# Shaping a minibinder against a histidine kinase

The target is a histidine kinase from Spirochaetota, possibly a single domain of it: MNSSAQSCVLIVEDEDSIRLTLRDYLKNKGYNVIVASDGVGAIKQLLDNDVALIVSDYRMDTLGGDYWIRFLKEYCRDKRVIITSGFLKPEFPIPFPVLYKPFDYSELERMIAEALRGNGVGQ

The starting design is an 86-residue minibinder: QSDKDLERLKKELEEIKKMMDEAKTEEEYEEVLEIMFKALFEFLEALIKATDKEERKELVELIRELLELIEEVMKEFREFKKKEDQ

Backbone model:
Amino acid sequence: MNSSAQSCVLIVEDEDSIRLTLRDYLKNKGYNVIVASDGVGAIKQLLDNDVALIVSDYRMDTLGGDYWIRFLKEYCRDKRVIITSGFLKPEFPIPFPVLYKPFDYSELERMIAEALRGNGVGQ
Amino acid sequence: QSDKDLERLKKELEEIKKMMDEAKTEEEYEEVLEIMFKALFEFLEALIKATDKEERKELVELIRELLELIEEVMKEFREFKKKEDQ
């Protein structure tokens, strides 16, 4: 019996319209979704909830983004991470799957489903 | 050694509180926020390493407090920027 439909997904996105639209889209598909508008809010959510998957916009310029990527690598090792980015010319390797904007929400949902399907067996 | 780490982190938080009260320029606000985010990473690393239940509880409370201070400074900085534009 595969029960990943209730796995908690945290969406981190600073633009209100995108954040709320993604939340509503994924909730309509049956996912348990919580949201944050920045890294501070995301960490608050992580402290309060058992999050299985983080979908996060890449927010900072080159050096500012380092803190967020390091946090995800070090603190969230037991979680799946998908990075969304409008940046089309990466300056450094991101150690997570990246989905570049603009993307189809169904494409993101497909990546989420695959990530959650594998959680029980690990990698 | 975890008692010394926790006491050091508490002292660091008190120093941050003093620094945030003194920020008056754009550069000072940015400096305080940078220090606060660096401290947040340090507190989170300590939480990852902590195995004692009471120590972990205290670390979570310190992290929550630091997060609230970061939000406060971010709000103050936005207000400062609006006044500078007038």

The binder's second helix lies against target V40, I43, F71 and Y75. Its third helix meets target V40, I43 and L47, along with the charged K44 and D48. All structures and outcomes here are computed predictions, untested by experiment. Each candidate is made from the running best and compared with it, and only improvements are carried forward.

## The two contact helices

Binder E45, in helix 2, grazes target R70, while binder L67, in helix 3, rests on target V40, I43 and K44. Do E45F and L67K improve complementarity at the interface?

Prediction: No, computed binding worsens, and no reliable pose emerges. Placing lysine's charge against nonpolar side chains may be costly, though either substitution could be responsible.

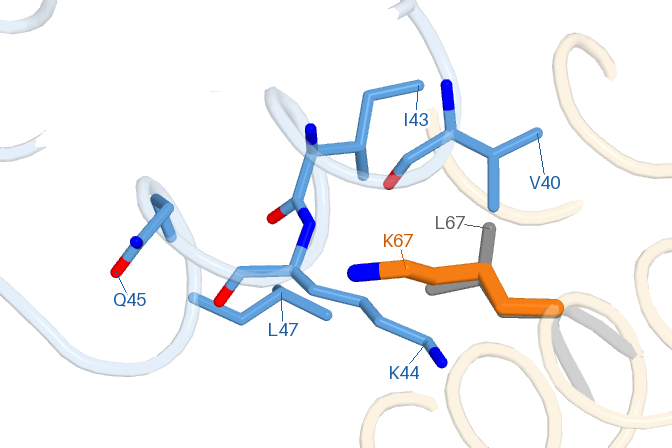
Binder L67K is overlaid on the earlier pose near target V40, I43 and K44, with the old side chain gray, the new one orange and target residues blue. Each close-up shows one of several predicted models, with close polar atoms joined by dashes; some don't hold up in repeat predictions, and the text doesn't count them.

Binder E68, in helix 3, forms a salt bridge with target K44. Does E68N do anything to predicted binding?

Prediction: Yes, it strengthens it, and N68 joins the running best. Asparagine hydrogen-bonds to the same lysine. Binder E71 already pairs with that charge, so a shorter, neutral partner may fit better than a second acid.

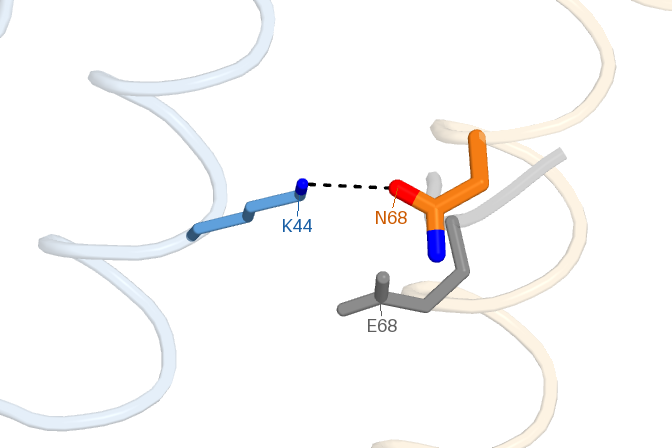
Binder E68N is shown beside target K44.

Binder E34, in helix 2, only brushes target Y67. Does E34L raise, lower or preserve predicted binding?

Prediction: It lowers it. Leucine makes equally little contact with the ring, so it probably leaves a greasy side chain exposed where glutamate was comfortable in water.

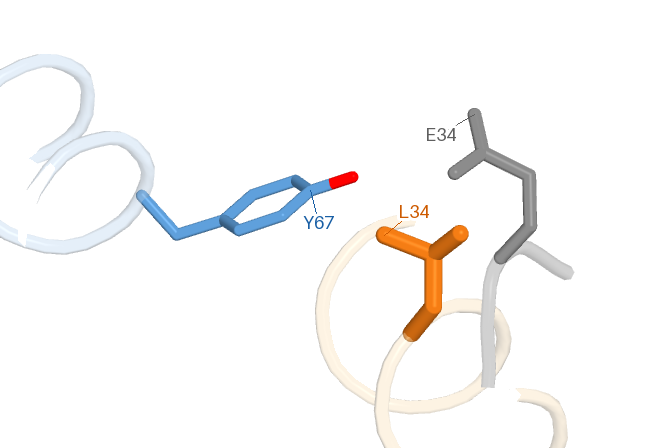
Binder E34L is shown near target Y67.

In the running best, binder F37 sits against target L63 and Y67, and binder L67 against target I43 and K44. Do F37W and L67W sacrifice modelled binding strength?

Prediction: Yes, a great deal, and the binder has no dependable placement. Two bulky tryptophans may be more than this interface can accommodate.

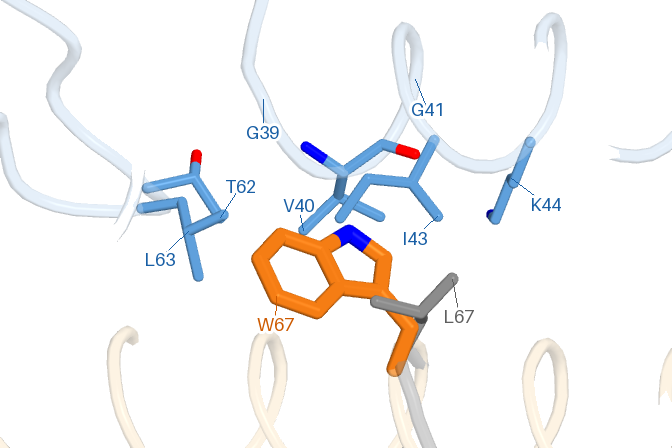
Binder L67W is overlaid on the earlier pose near target V40, I43 and K44.

Binder L44 nestles against target F71 and Y75, and binder R64 forms a salt bridge with target D48. Do L44R and R64F improve complementarity?

Prediction: No, expected binding is far worse, with no trustworthy pose. A likely reason is mismatched chemistry at both sites: a charge faces an aromatic patch, while a nonpolar ring faces an acid. Their separate costs are unknown.

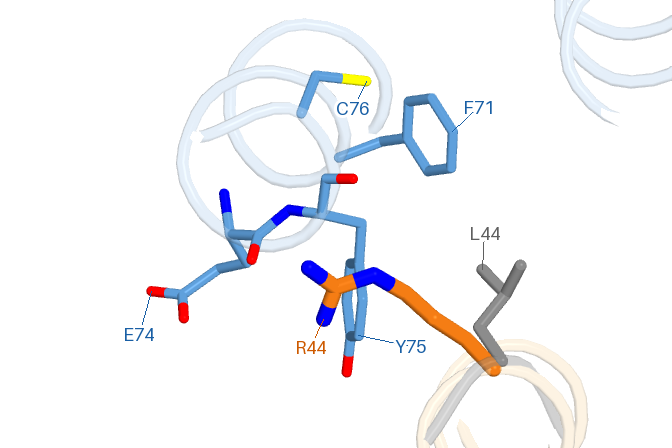
Binder L44R is overlaid on the earlier pose near target F71, E74 and Y75.

Binder F37 still contacts target L63 and Y67, and binder M74, in helix 3, leans on target T62. Do F37W and M74K affect predicted binding at all?

Prediction: Yes, they strengthen it, and both are carried forward. Binder W37 keeps the old contacts and reaches target I43, while binder K74 retains target T62 and adds a salt bridge to target D38. Either gain could matter. Since W37 is acceptable here, L67W becomes the likelier culprit in the double-tryptophan candidate.

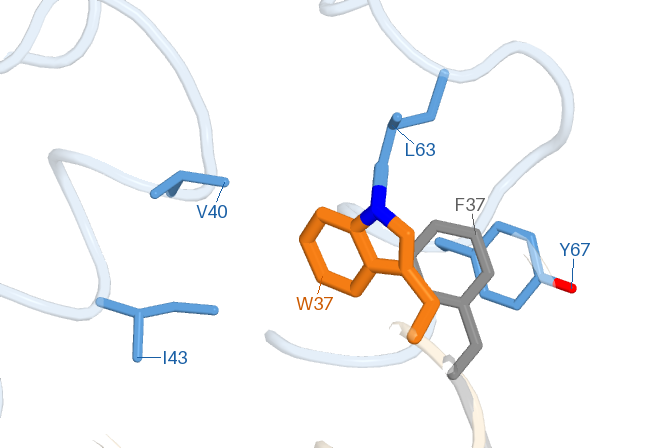
Binder F37W is shown with target V40, I43, L63 and Y67.

## Around target V40, K44 and L47

Binder L67 covers target V40, I43 and K44. Binder E71 touches target V40 and pairs with the charge of target K44. Do L67F and E71A raise, lower or preserve computed binding?

Prediction: They lower it sharply, leaving no reliable pose. The rigid ring may crowd the target helix, and alanine cannot form the salt bridge.

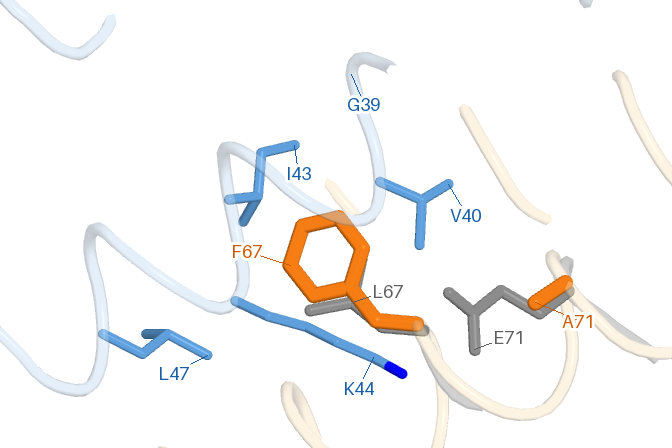
Binder L67F and E71A are overlaid on the earlier pose near target V40, I43 and K44.

Binder I63, in helix 3, scarcely reaches target L47. Does I63V sacrifice predicted binding strength?

Prediction: No, strength is about the same, so the running best keeps I63. Valine settles against target L47, but this exchange of similar branched side chains seems to matter little.

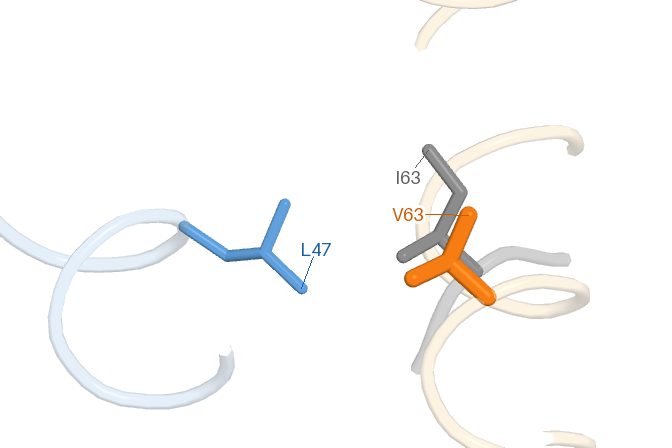
Binder I63V is shown beside target L47.

## The target's aromatic patch and its surroundings

Binder F41, in helix 2, lies among target Y67, R70, F71 and Y75, with a backbone hydrogen bond to the last. Does F41Q improve complementarity?

Prediction: No, modelled binding becomes much worse. The pose shifts, and glutamine only skims target T62, L63 and Y67. Binder W37 loses target Y67, and binder L44 and I48 lose target Y75. New contacts, including a salt bridge from binder E45 to target R70, do not compensate. The phenyl ring appears to hold the helix in position.

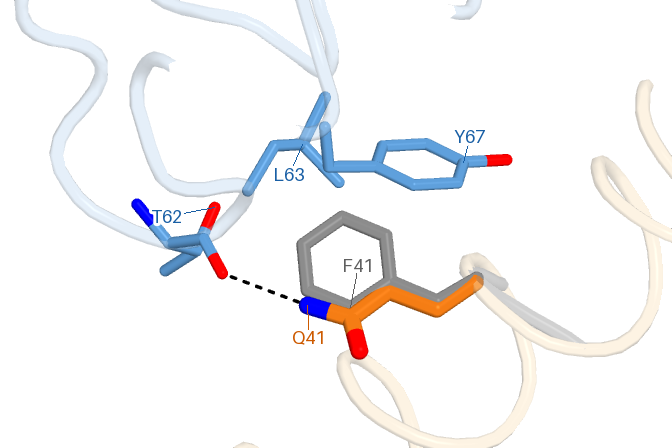
Binder F41Q is shown near target T62, L63 and Y67, with the old binder overlaid on the new pose.

Binder E34 lightly touches target Y67, and binder R78, in helix 3, has no lasting target contact. Do E34G and R78T do anything to predicted binding?

Prediction: Not really, the pair is neutral and is not kept. Glycine remains marginal and threonine finds no steady partner. The earlier cost of E34L may therefore reflect adding leucine more than losing glutamate.

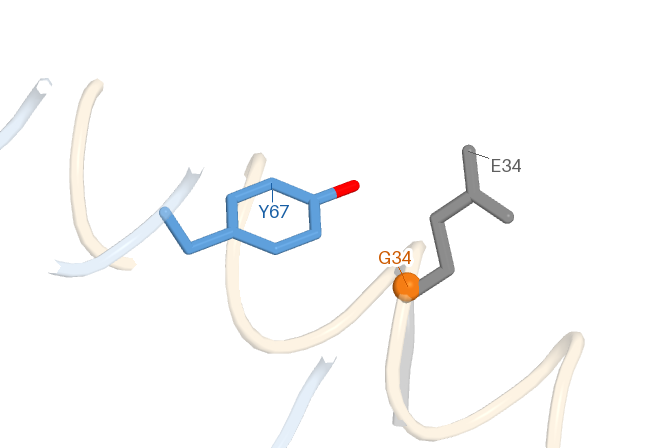
Binder E34G is shown near target Y67.

Binder R64 pairs with target D48, and binder L67 presses on target V40, I43 and K44. Do R64F and L67M raise, lower or preserve expected binding?

Prediction: They lower it greatly, and no convincing pose is found. Methionine is a fairly mild replacement for leucine, which casts suspicion on losing the salt bridge, but neither substitution is isolated.

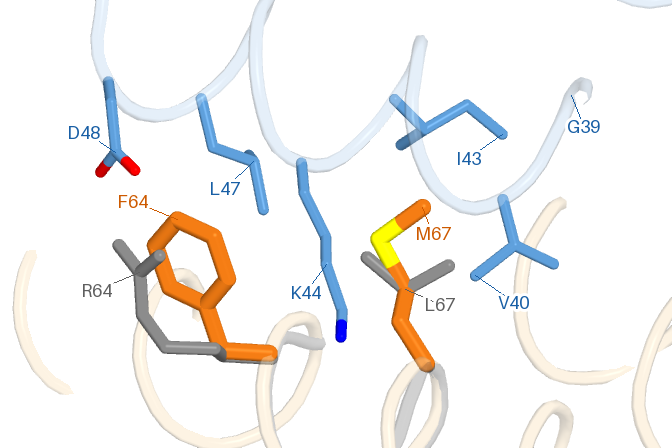
Binder L67M and R64F are overlaid on the earlier pose near target V40, I43, K44 and D48.

Binder F41 contacts target Y67, R70, F71 and Y75, while binder E45 just grazes target Y75. Do F41L and E45L sacrifice computed binding strength?

Prediction: Yes, the loss is large. Binder L41 keeps target F71 and Y75 and the backbone hydrogen bond, but loses target Y67 and R70. Binder L45 rests on target Y75. Taken with F41Q, this suggests that the ring's breadth matters, although E45L may share the blame.

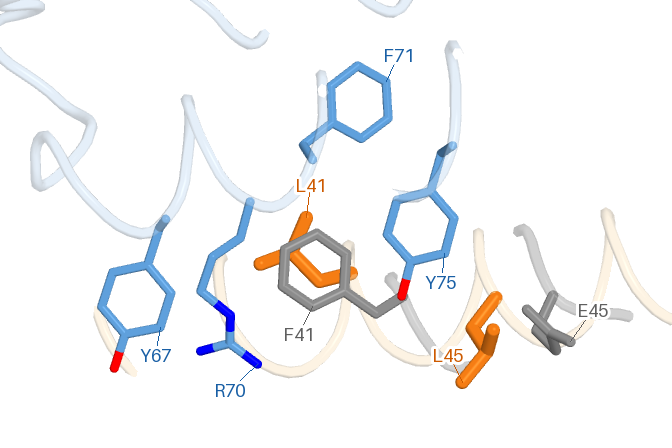
Binder F41L and E45L are shown with target Y67, R70, F71 and Y75.

Binder I48, in helix 2, lies against target Y75. Does I48R improve complementarity?

Prediction: Yes, modelled binding improves, and R48 enters the running best. Arginine keeps the tyrosine contact and hydrogen-bonds to the backbone of target E74. The benefit of its long stem and polar tip apparently outweighs the nearby positive charge of target R77.

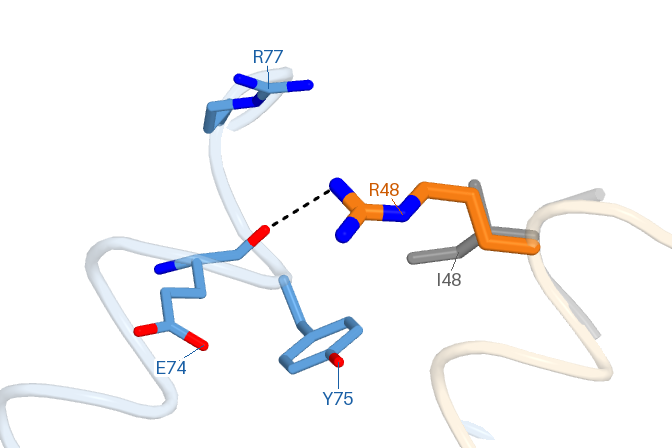
Binder I48R is shown with target E74, Y75 and R77.

## From target Y75 across to V40 and I43

Binder E45 now hydrogen-bonds to target Y75, and binder L67 still meets target V40, I43 and K44. Do E45D and L67Y change predicted binding at all?

Prediction: Yes, they weaken it severely, and the binder's placement becomes uncertain. Shortening an acid is the milder change, so crowding by tyrosine is the more plausible cause.

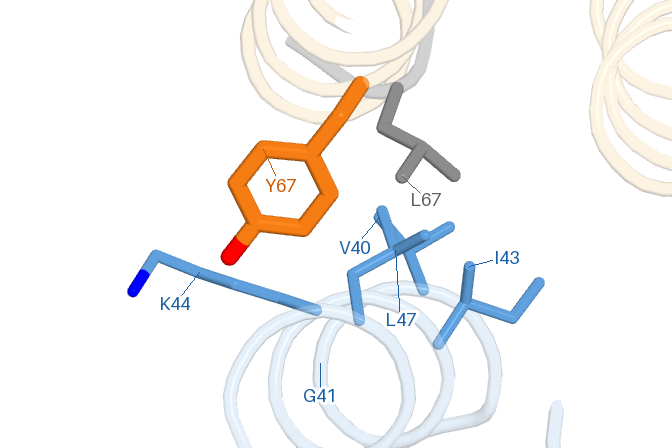
Binder L67Y is shown with target V40, I43 and K44.

Binder I70, in helix 3, touches target V40. Does I70A raise, lower or preserve computed binding?

Prediction: It roughly preserves it, and the running best is unchanged. Alanine still meets target V40, while binder E34 and W37 gain contacts with target Y67 and W68, respectively. These may offset the lost bulk.

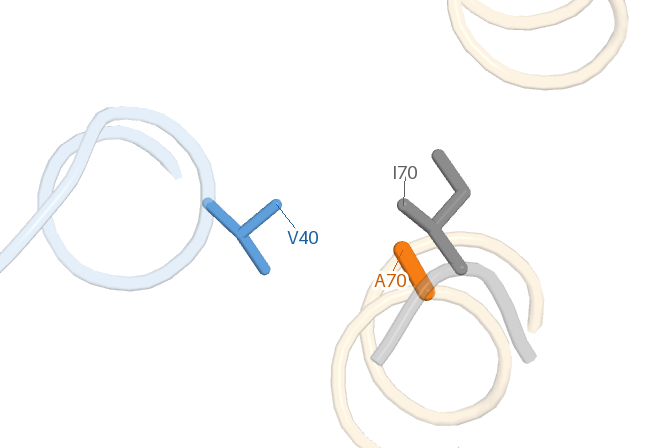
Binder I70A is shown beside target V40.

Binder L40, in helix 2, makes only glancing contact with target I43. Does L40V sacrifice expected binding strength?

Prediction: Yes, strength falls. Valine's contact is similarly faint, but binder L33 loses target L63, binder F41 loses target R70, and binder E45 loses its hydrogen bond to target Y75. Leucine may support its neighbors better than valine, which is shorter and less suited to helices.

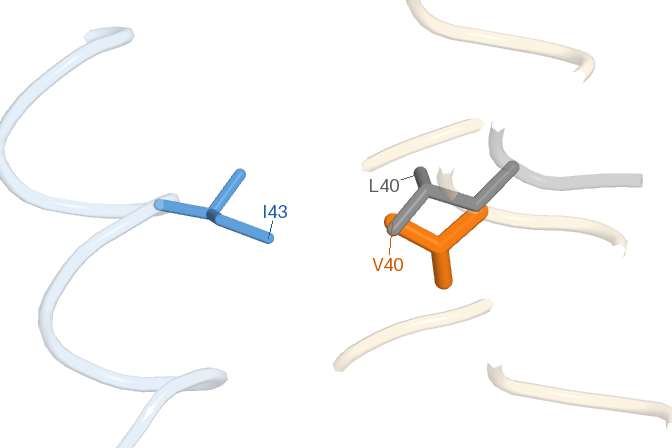
Binder L40V is shown near target I43.

Binder E45 hydrogen-bonds to target Y75, and binder I70 sits on target V40. Do E45D and I70M improve complementarity?

Prediction: Yes, computed binding improves, and both are kept. Binder D45 retains the hydrogen bond and also lies against the tyrosine, binder M70 stays on target V40, and binder E34 gains contact with target Y67. The fit may be snugger, though neither substitution can claim the credit alone. The result also points toward L67Y as the problem in the earlier candidate containing E45D.

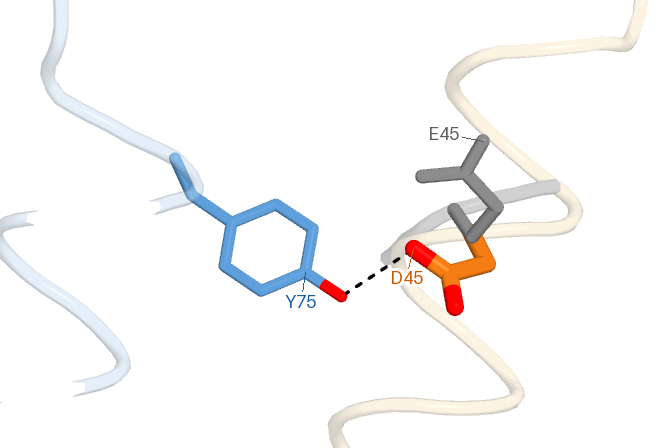
Binder E45D is shown beside target Y75.

## The whole interface

This last candidate is the overall best, carrying F37W, E45D, I48R, E68N, I70M and M74K. It has a confidently modelled interface and is predicted to bind far better than the starting design.

Its sequence is: QSDKDLERLKKELEEIKKMMDEAKTEEEYEEVLEIMWKALFEFLDALRKATDKEERKELVELIRELLNLMEEVKKEFREFKKKEDQ

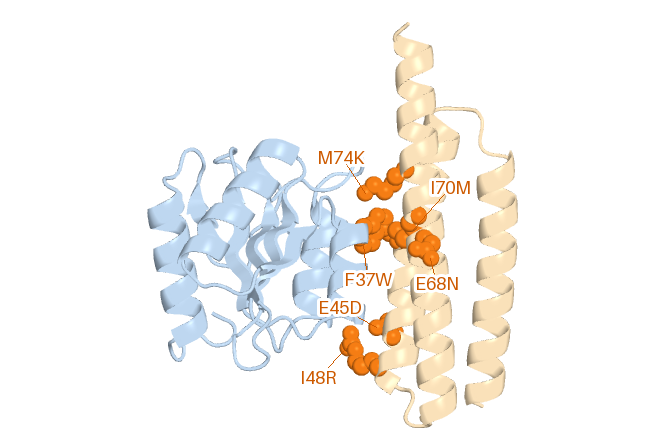
The final complex shows the target in pale blue, the binder in pale orange and the substituted side chains as orange spheres.

On binder helix 2, the predictions favor a nonpolar center: an aromatic F41 among target Y67, R70, F71 and Y75, binder L44 against target F71 and Y75, and a large ring at binder position 37 reaching target I43 and Y67. Binder L40 seems to support this arrangement. Around target E74 and Y75, they favor side chains that combine close contact with hydrogen bonding, as binder D45 and R48 do.

On helix 3, they favor binder L67 against target V40, I43 and K44, surrounded by matched polar partners: binder R64 for target D48, binder N68 and E71 for target K44, and binder K74 for target D38. Binder positions 63, 70 and 78 appear more forgiving.

The predictions argue against shrinking binder L40 or F41, or placing leucine at binder position 34. They also discourage replacing binder L44, R64 or L67: every candidate that does so fares worse, although none changes one of these residues alone.